Interviewer: The target is an OmpR/PhoB-type domain-containing protein from the Terrabacteria group, and the binder is a nanobody.

Target sequence: MPAHQVQRGTEQIALTPLEFDLLVALARKPRQVFTREVLLEQVWGYRHAADTRLVNVHVQRLRSKVETDPEHPEVVLTVRGVGYKAGPP

Starting nanobody: QVQLAETGGGLVQPGGARTLSCAASESVSNLHIMGWYRQAPGKPRELVAEILSVGIIIYGDSLKGRFTISRDNAANTVNLQMNNLAPEDTALYYCNALLATEYGNELYWGQGTQVTVSS

This is the structural model for those sequences.
């Protein structure tokens, strides 16, 4: 895994490799709403049935690290009934 | 159609510094991602730095904290400050941008600006 440095402003943010991959997958396709199944495949590499709650847990962990206020996310948005997407510019 | 124009490249001594600028034909506040990549001869293009659309910055791991990316809305540029340059930083540096529209994600590249760190 390439090691990348992630910052908000001047603050270093320590992400696990999966948290980093999740952030990048969303951010590099900002109009795409990713279902949890698509994220399991693209971020975790799972091609078969897996517990989609794994995605929810990692989204919550990612939010706790990259959001100014995880209760009102701006970076990783929920699309109810569908999945997750990147926040607007 | 977003046009990107890099400036600031050139020859620099080891240990030196240089600022690259990327001017965009679209307002930089409307671009979802702006960033810099580089490509040395015979190597794949690699990430240097990206500003994600929501204020998160990603740096490539080979930079060792020597580079800083910033957005300058007044100048309508995205700038890369490079410090303590070494010969391994010699490369063609490309600005890139992503604009998401109702028709999809559109990725744009500049023509590149050469940075050469003398041996």
């Amino acid at each position: 895994m390439p090691a990348h440095q992630v910052q908000r402003g001047t603050e270093q943010i320590a992400l696990t490799p999966l948290e980093f991959d999740l952030l990048v997958a969303l951010a590099r396709k900002p109009r795409q709403v990713f279902t949890r199944e698509v994220l399991l495949e693209q971020v975790w590499g799972y091609r078969h049935a897996a517990d989609t709650r794994l995605v929810n847990v990692h989204v919550q962990r990612l939010r706790s690290k990259v959001e100014t206020d995880p209760e009102h996310p701006e970076v990783v948005l929920t699309v109810r009934g569908v999945g997750y997407k990147a926040g607007p510019p | 159609q977003v046009q990107l124009a890099e400036t600031g490249g050139g020859l620099v001594q080891p240990g030196g510094a240089r600022t690259l600028s990327c001017a965009a034909s679209e307002s930089v506040s409307n671009l979802h991602i702006m960033g810099w990549y580089r490509q040395a001869p015979g190597k794949p293009r690699e990430l240097v730095a990206e500003i994600l659309s929501v204020g998160i910055i990603i740096y490539g791991d080979s930079l060792k904290g020597r580079f800083t990316i910033s957005r300058d809305n007044a100048a309508n540029t995205v700038n890369l400050q490079m410090n303590n340059l070494a010969p391994e930083d010699t490369a063609l540096y490309y600005c890139n941008a992503l604009l998401a529209t109702e028709y999809g994600n559109e990725l744009y590249w500049g023509q590149g600006t050469q940075v050469t760190v003398s041996s």

Where is the site?

Designer: It spans a target strand carrying Q5 and Q7, a helix bearing F20, L23, A27 and R28, and loops containing P30, R31, V75 and G87. Numbering is sequential along each chain, with no antibody scheme. All structures and effects here come from computation, not experiment.

Interviewer: Is this binder improved by I57L?

Designer: It appears not; predicted binding hardly changes, so isoleucine stays. This CDR2 residue pairs with target Q7 through a backbone hydrogen bond, which leucine preserves. Leucine adds packing against Q7, while binder S53 loses its hydrogen bond to the backbone of target G87.

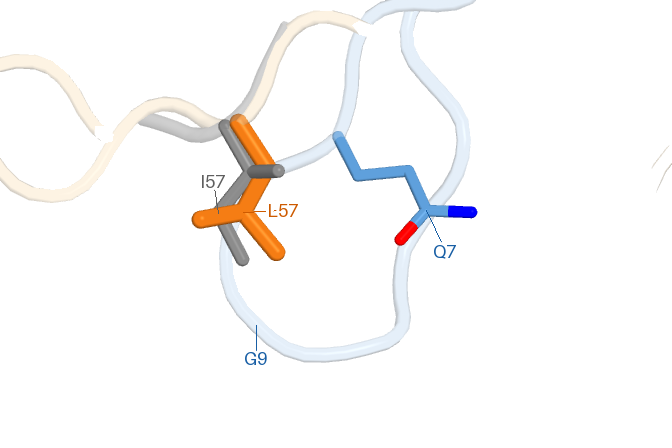
I57L near target Q7 and G9, with the old side chain gray, the new one orange and target residues blue. Each close-up shows one of several predicted models, with close polar atoms joined by dashes; the text follows the consensus of the predictions, so the two can differ.

Interviewer: Choose one label for S29G: beneficial, detrimental, or neutral.

Designer: Neutral, by prediction, and it is not kept. This CDR1 serine only grazes target P89, as does glycine, so there seems little to lose.

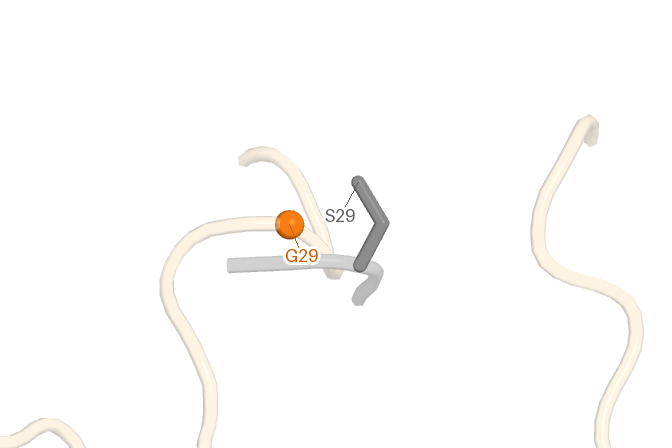
S29G, with no target residue near enough to draw.

Interviewer: Tell me plainly whether S53G/I56T helps or harms binding.

Designer: It harms predicted binding severely. In CDR2, S53 hydrogen-bonds to the backbone of target G87 and rests against P89, while I56 lies against target R8 and V75. The variant cannot be placed reliably on the target. Glycine may loosen the loop and threonine offers less hydrophobic surface, but neither mutation can be blamed separately.

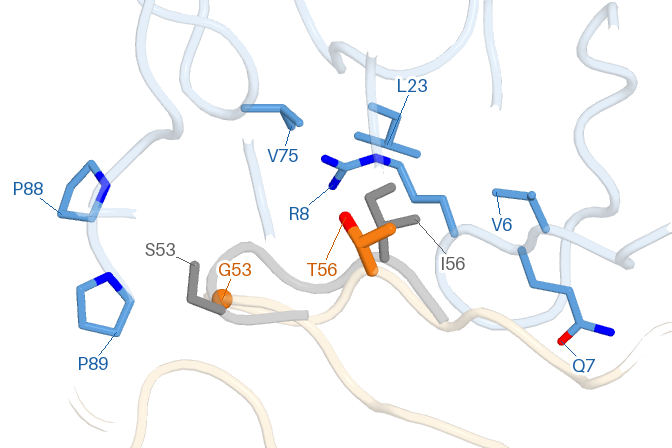
S53G/I56T laid onto the earlier design's pose, with target residues including R8, V75 and P89.

Interviewer: Is binding to the target enhanced by the A100E/T101F variant?

Designer: No, it is predicted to be diminished. In CDR3, A100 nestles against target P30 and R31, and T101 makes a backbone hydrogen bond to R31. Glutamate keeps only the R31 contact, forming no salt bridge, and phenylalanine merely brushes R31, without the hydrogen bond. Either loss could matter.

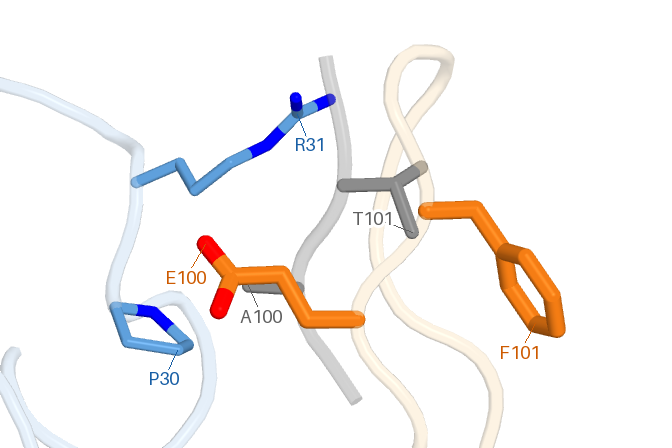
A100E/T101F beside target P30 and R31.

Interviewer: Is I57K likely to make the binder stickier toward the target?

Designer: No, predicted binding is about the same, so the starting sequence remains the best design so far. Lysine keeps the backbone pairing with target Q7. With isoleucine, leucine and lysine faring alike, the main chain probably does the work here.

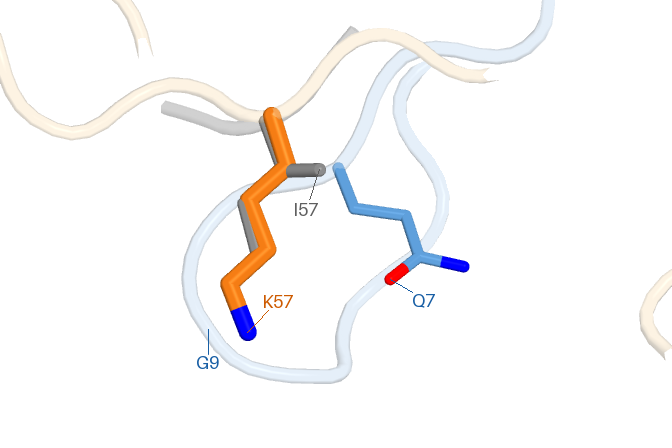
I57K beside target Q7 and G9.

Interviewer: Is the binder improved by E102P?

Designer: It appears so in the predictions, and this becomes the best design so far. Both residues only skim target R31. Elsewhere, binder Y59 gains packing against target Q5, while H32 loses target P89, L52 loses target L23, and S53 loses its bond to target G87. These contacts do not explain the gain, though proline might restrain CDR3 in a useful shape.

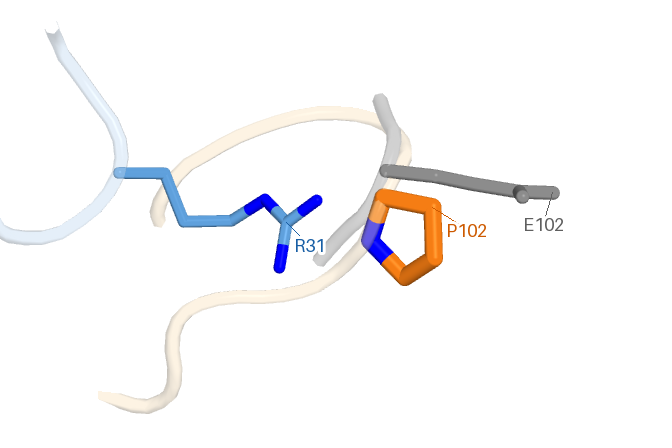
E102P beside target R31.

Interviewer: Is Y59F/N105S beneficial, detrimental, or neutral?

Designer: Beneficial, as computed, and both mutations join E102P. In CDR2, phenylalanine lacks tyrosine's hydroxyl but keeps the backbone pairing with target Q5 and the packing against Q7. It gives up Q5 packing and a backbone hydrogen bond to target H4. In CDR3, serine lies against target P30, as asparagine does. Binder H32 gains a hydrogen bond to the backbone of target A27, and binder L98 meets target R28, so the interface may settle differently.

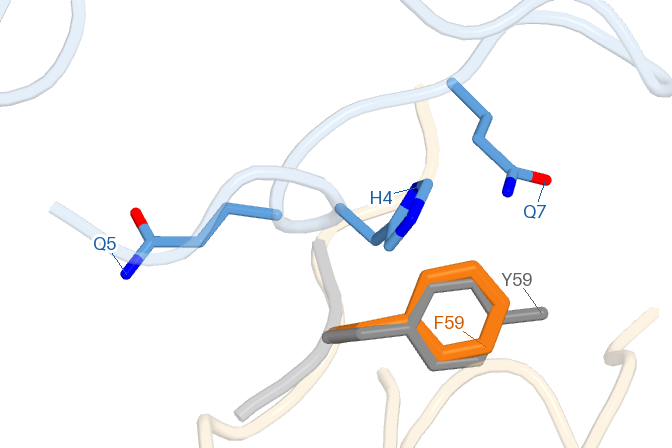
Y59F beside target H4, Q5 and Q7.

Interviewer: Does the reversal S105N help or harm?

Designer: Neither, really, in the predictions, so serine stays. Asparagine trades contact with target P30 for a hydrogen bond to the R28 backbone. The new contacts of binder H32 and L98 disappear, while V54 regains contact with target G87. Since this variant keeps F59 and fares as well, Y59F probably accounts for the preceding gain.

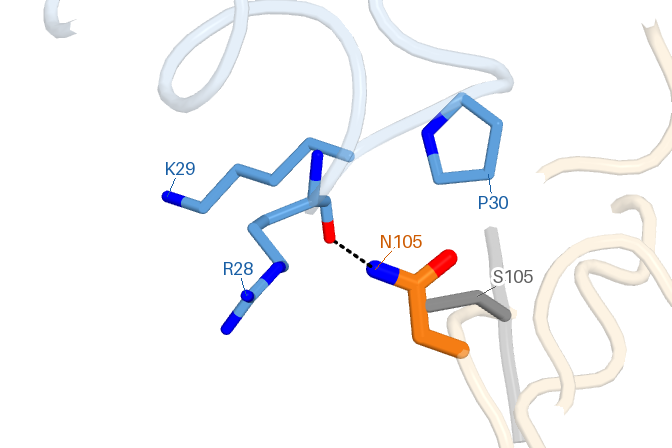
S105N beside target R28, K29 and P30.

Interviewer: Is binding enhanced by V54T?

Designer: No, modelled binding is diminished. Valine in CDR2 sits against target V75, and so does threonine. Their shapes are similar, so the cost may come from putting a hydroxyl where a methyl group meets a nonpolar surface.

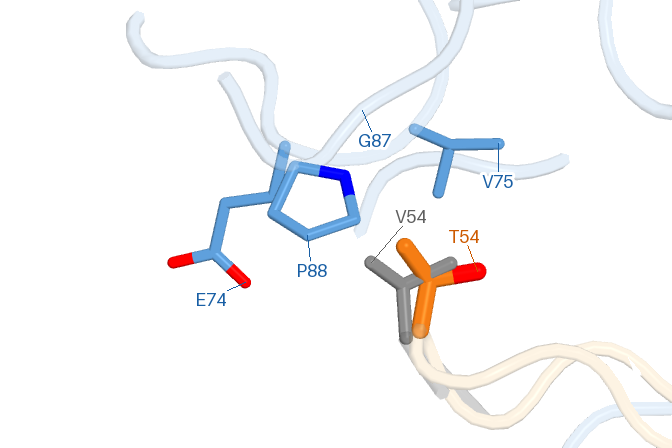
V54T among target E74, V75, G87 and P88.

Interviewer: Is A100G likely to make the binder stickier?

Designer: Yes, it is predicted to be stickier, and it joins E102P/Y59F/N105S in the best design so far. Alanine presses against target P30 and R31, whereas glycine scarcely reaches them. However, binder I33 gains packing with target A27, V54 with target G87, and P102 with target R31. The hydrogen bonds from binder H32 and T101 go, as does the contact of S105 with target P30. Removing the methyl group may let the surrounding residues seat better.

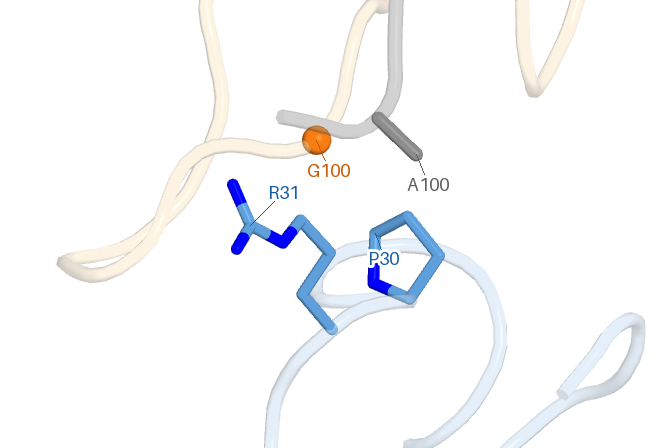
A100G beside target P30 and R31.

Interviewer: With G100 in place, is the binder improved by V54T?

Designer: It appears not; predicted binding is essentially unchanged, and valine stays. Both residues now contact target V75 and G87. Any penalty for the hydroxyl thus seems to depend on the surrounding interface, although threonine is an improvement in neither setting.

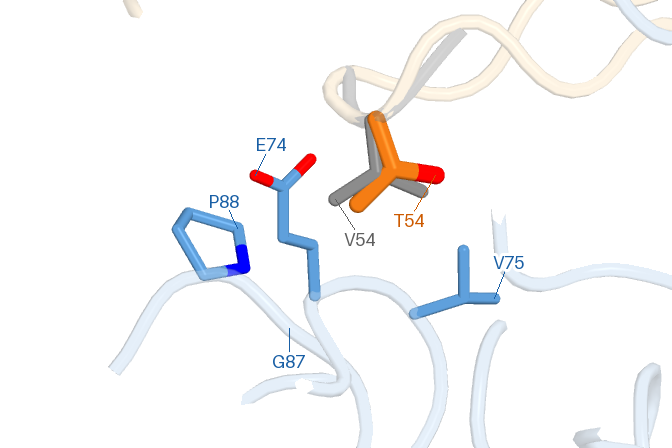
V54T with target E74, V75, G87 and P88.

Interviewer: Which label fits I33R/F59Y: beneficial, detrimental, or neutral?

Designer: Strongly detrimental, by prediction. I33 in CDR1 rests on target A27, and F59 lies along target Q5 and Q7, but the variant has no dependable bound arrangement. Tyrosine at 59 fits in earlier designs, so suspicion falls on arginine, which would bring a long, charged side chain to a small nonpolar contact beside target R28. No variant isolates it, however.

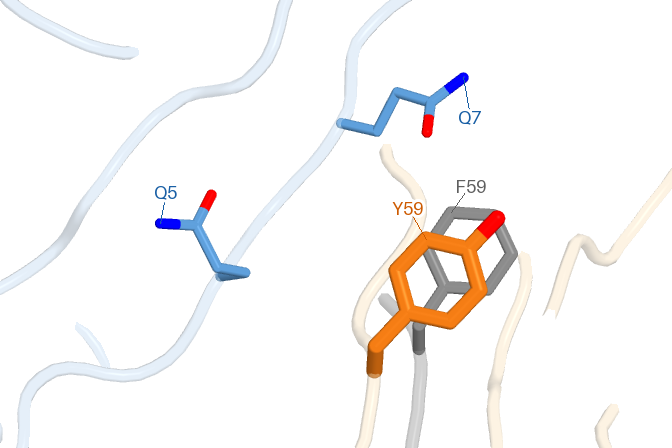
F59Y beside target Q5 and Q7.

Interviewer: Tell me plainly whether G100T helps or harms.

Designer: It does great harm to predicted binding. Threonine leans on target R31, which glycine only grazes, and binder H32 picks up target P88. But I33 loses target A27, V54 loses target G87, and L98 loses target R28. A branched side chain here may push the binder out of position, consistent with glycine outperforming alanine and with the poorer showing of the variant containing glutamate.

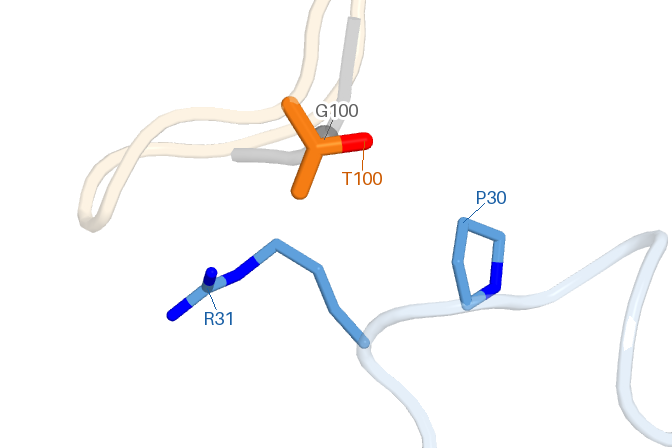
G100T near target P30 and R31, with the old binder laid onto the new pose.

Interviewer: Is binding enhanced by S105N in the design carrying G100?

Designer: No, it is computed to be essentially unaltered, and serine is retained. Here both small polar residues hydrogen-bond to the backbone of target R28, which may make them interchangeable. Binder I33 and P102 lose their packing against target A27 and R31, respectively, at no evident cost.

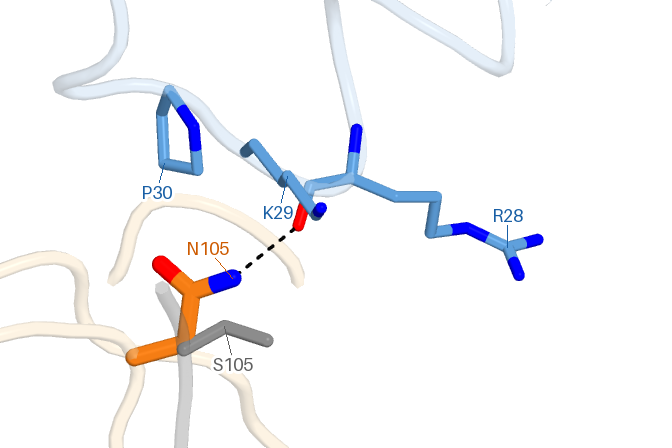
S105N with target R28, K29 and P30.

Interviewer: Is P102E likely to make the binder stickier?

Designer: No, expected binding is about the same, so proline stays. Proline sits against target R31, while glutamate makes only glancing contact despite its opposite charge. Proline's earlier advantage does not show in this background, perhaps because the later mutations change how CDR3 sits.

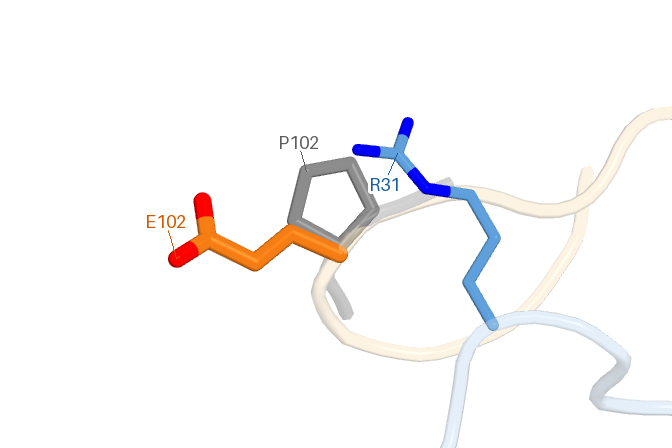
P102E beside target R31.

Interviewer: Is the binder improved by L52F/T101K?

Designer: It appears not; predicted binding worsens sharply. L52 in CDR2 fits against target A27, and T101 lightly touches target R31. Neither replacement holds a consistent contact, and binder I33 and P102 lose their packing too. Phenylalanine may be too bulky for the helix face, and lysine may be repelled by R31, but their effects cannot be separated.

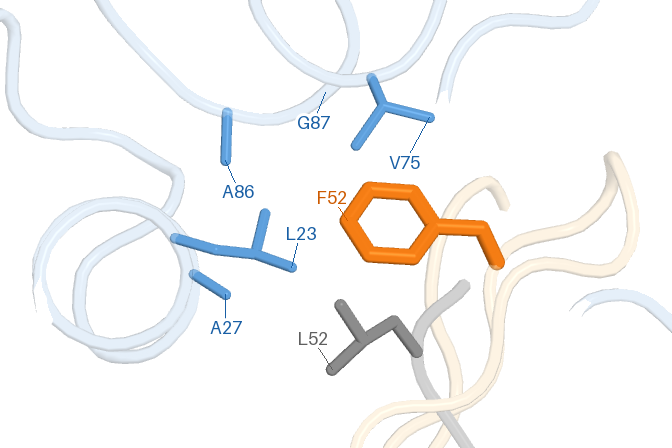
L52F among target L23, A27, V75, A86 and G87.

Interviewer: Which design is best overall?

Designer: The one carrying Y59F/A100G/E102P/N105S. Its predicted binding is far better than the starting nanobody's, and its interface is modelled with confidence.

Final sequence: QVQLAETGGGLVQPGGARTLSCAASESVSNLHIMGWYRQAPGKPRELVAEILSVGIIIFGDSLKGRFTISRDNAANTVNLQMNNLAPEDTALYYCNALLGTPYGSELYWGQGTQVTVSS

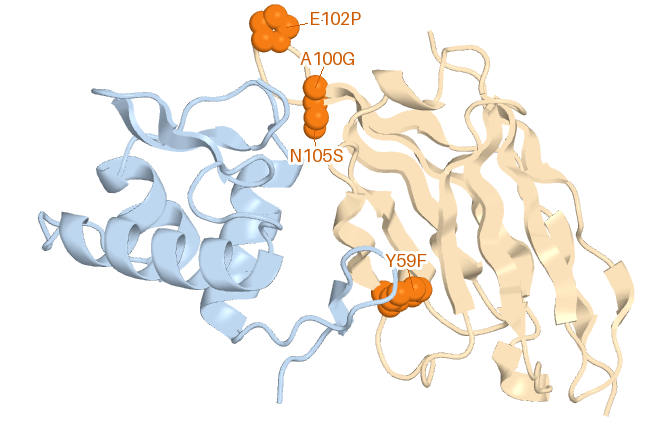
The final complex, with the target pale blue, the binder pale orange and side chains that differ from the start as orange spheres.

Interviewer: What does this target want from a binder?

Designer: The predictions favor backbone pairing with the target strand, supported by hydrophobic packing. Binder positions 57 and 59 pair with target Q7 and Q5. Position 57 accepts isoleucine, leucine or lysine, while 59 seems to prefer phenylalanine to tyrosine. Binder I33 and L52 cover target A27, I58 meets target F20, V54 meets target V75 and G87, and I56 reaches target R8, V66 and V75. Aliphatic side chains appear to suit these positions.

In CDR3, where L98 lies against target R28 and P30, the predictions favor glycine at 100 and accept serine or asparagine at 105. Proline at 102 helps in one background and is dispensable in another. They argue against a larger residue at 100 and, less consistently, threonine at 54. On the evidence of paired mutations only, they also discourage positive charge at 33 or 101, an aromatic ring at 52 or 101, and trimming 53 and 56 together.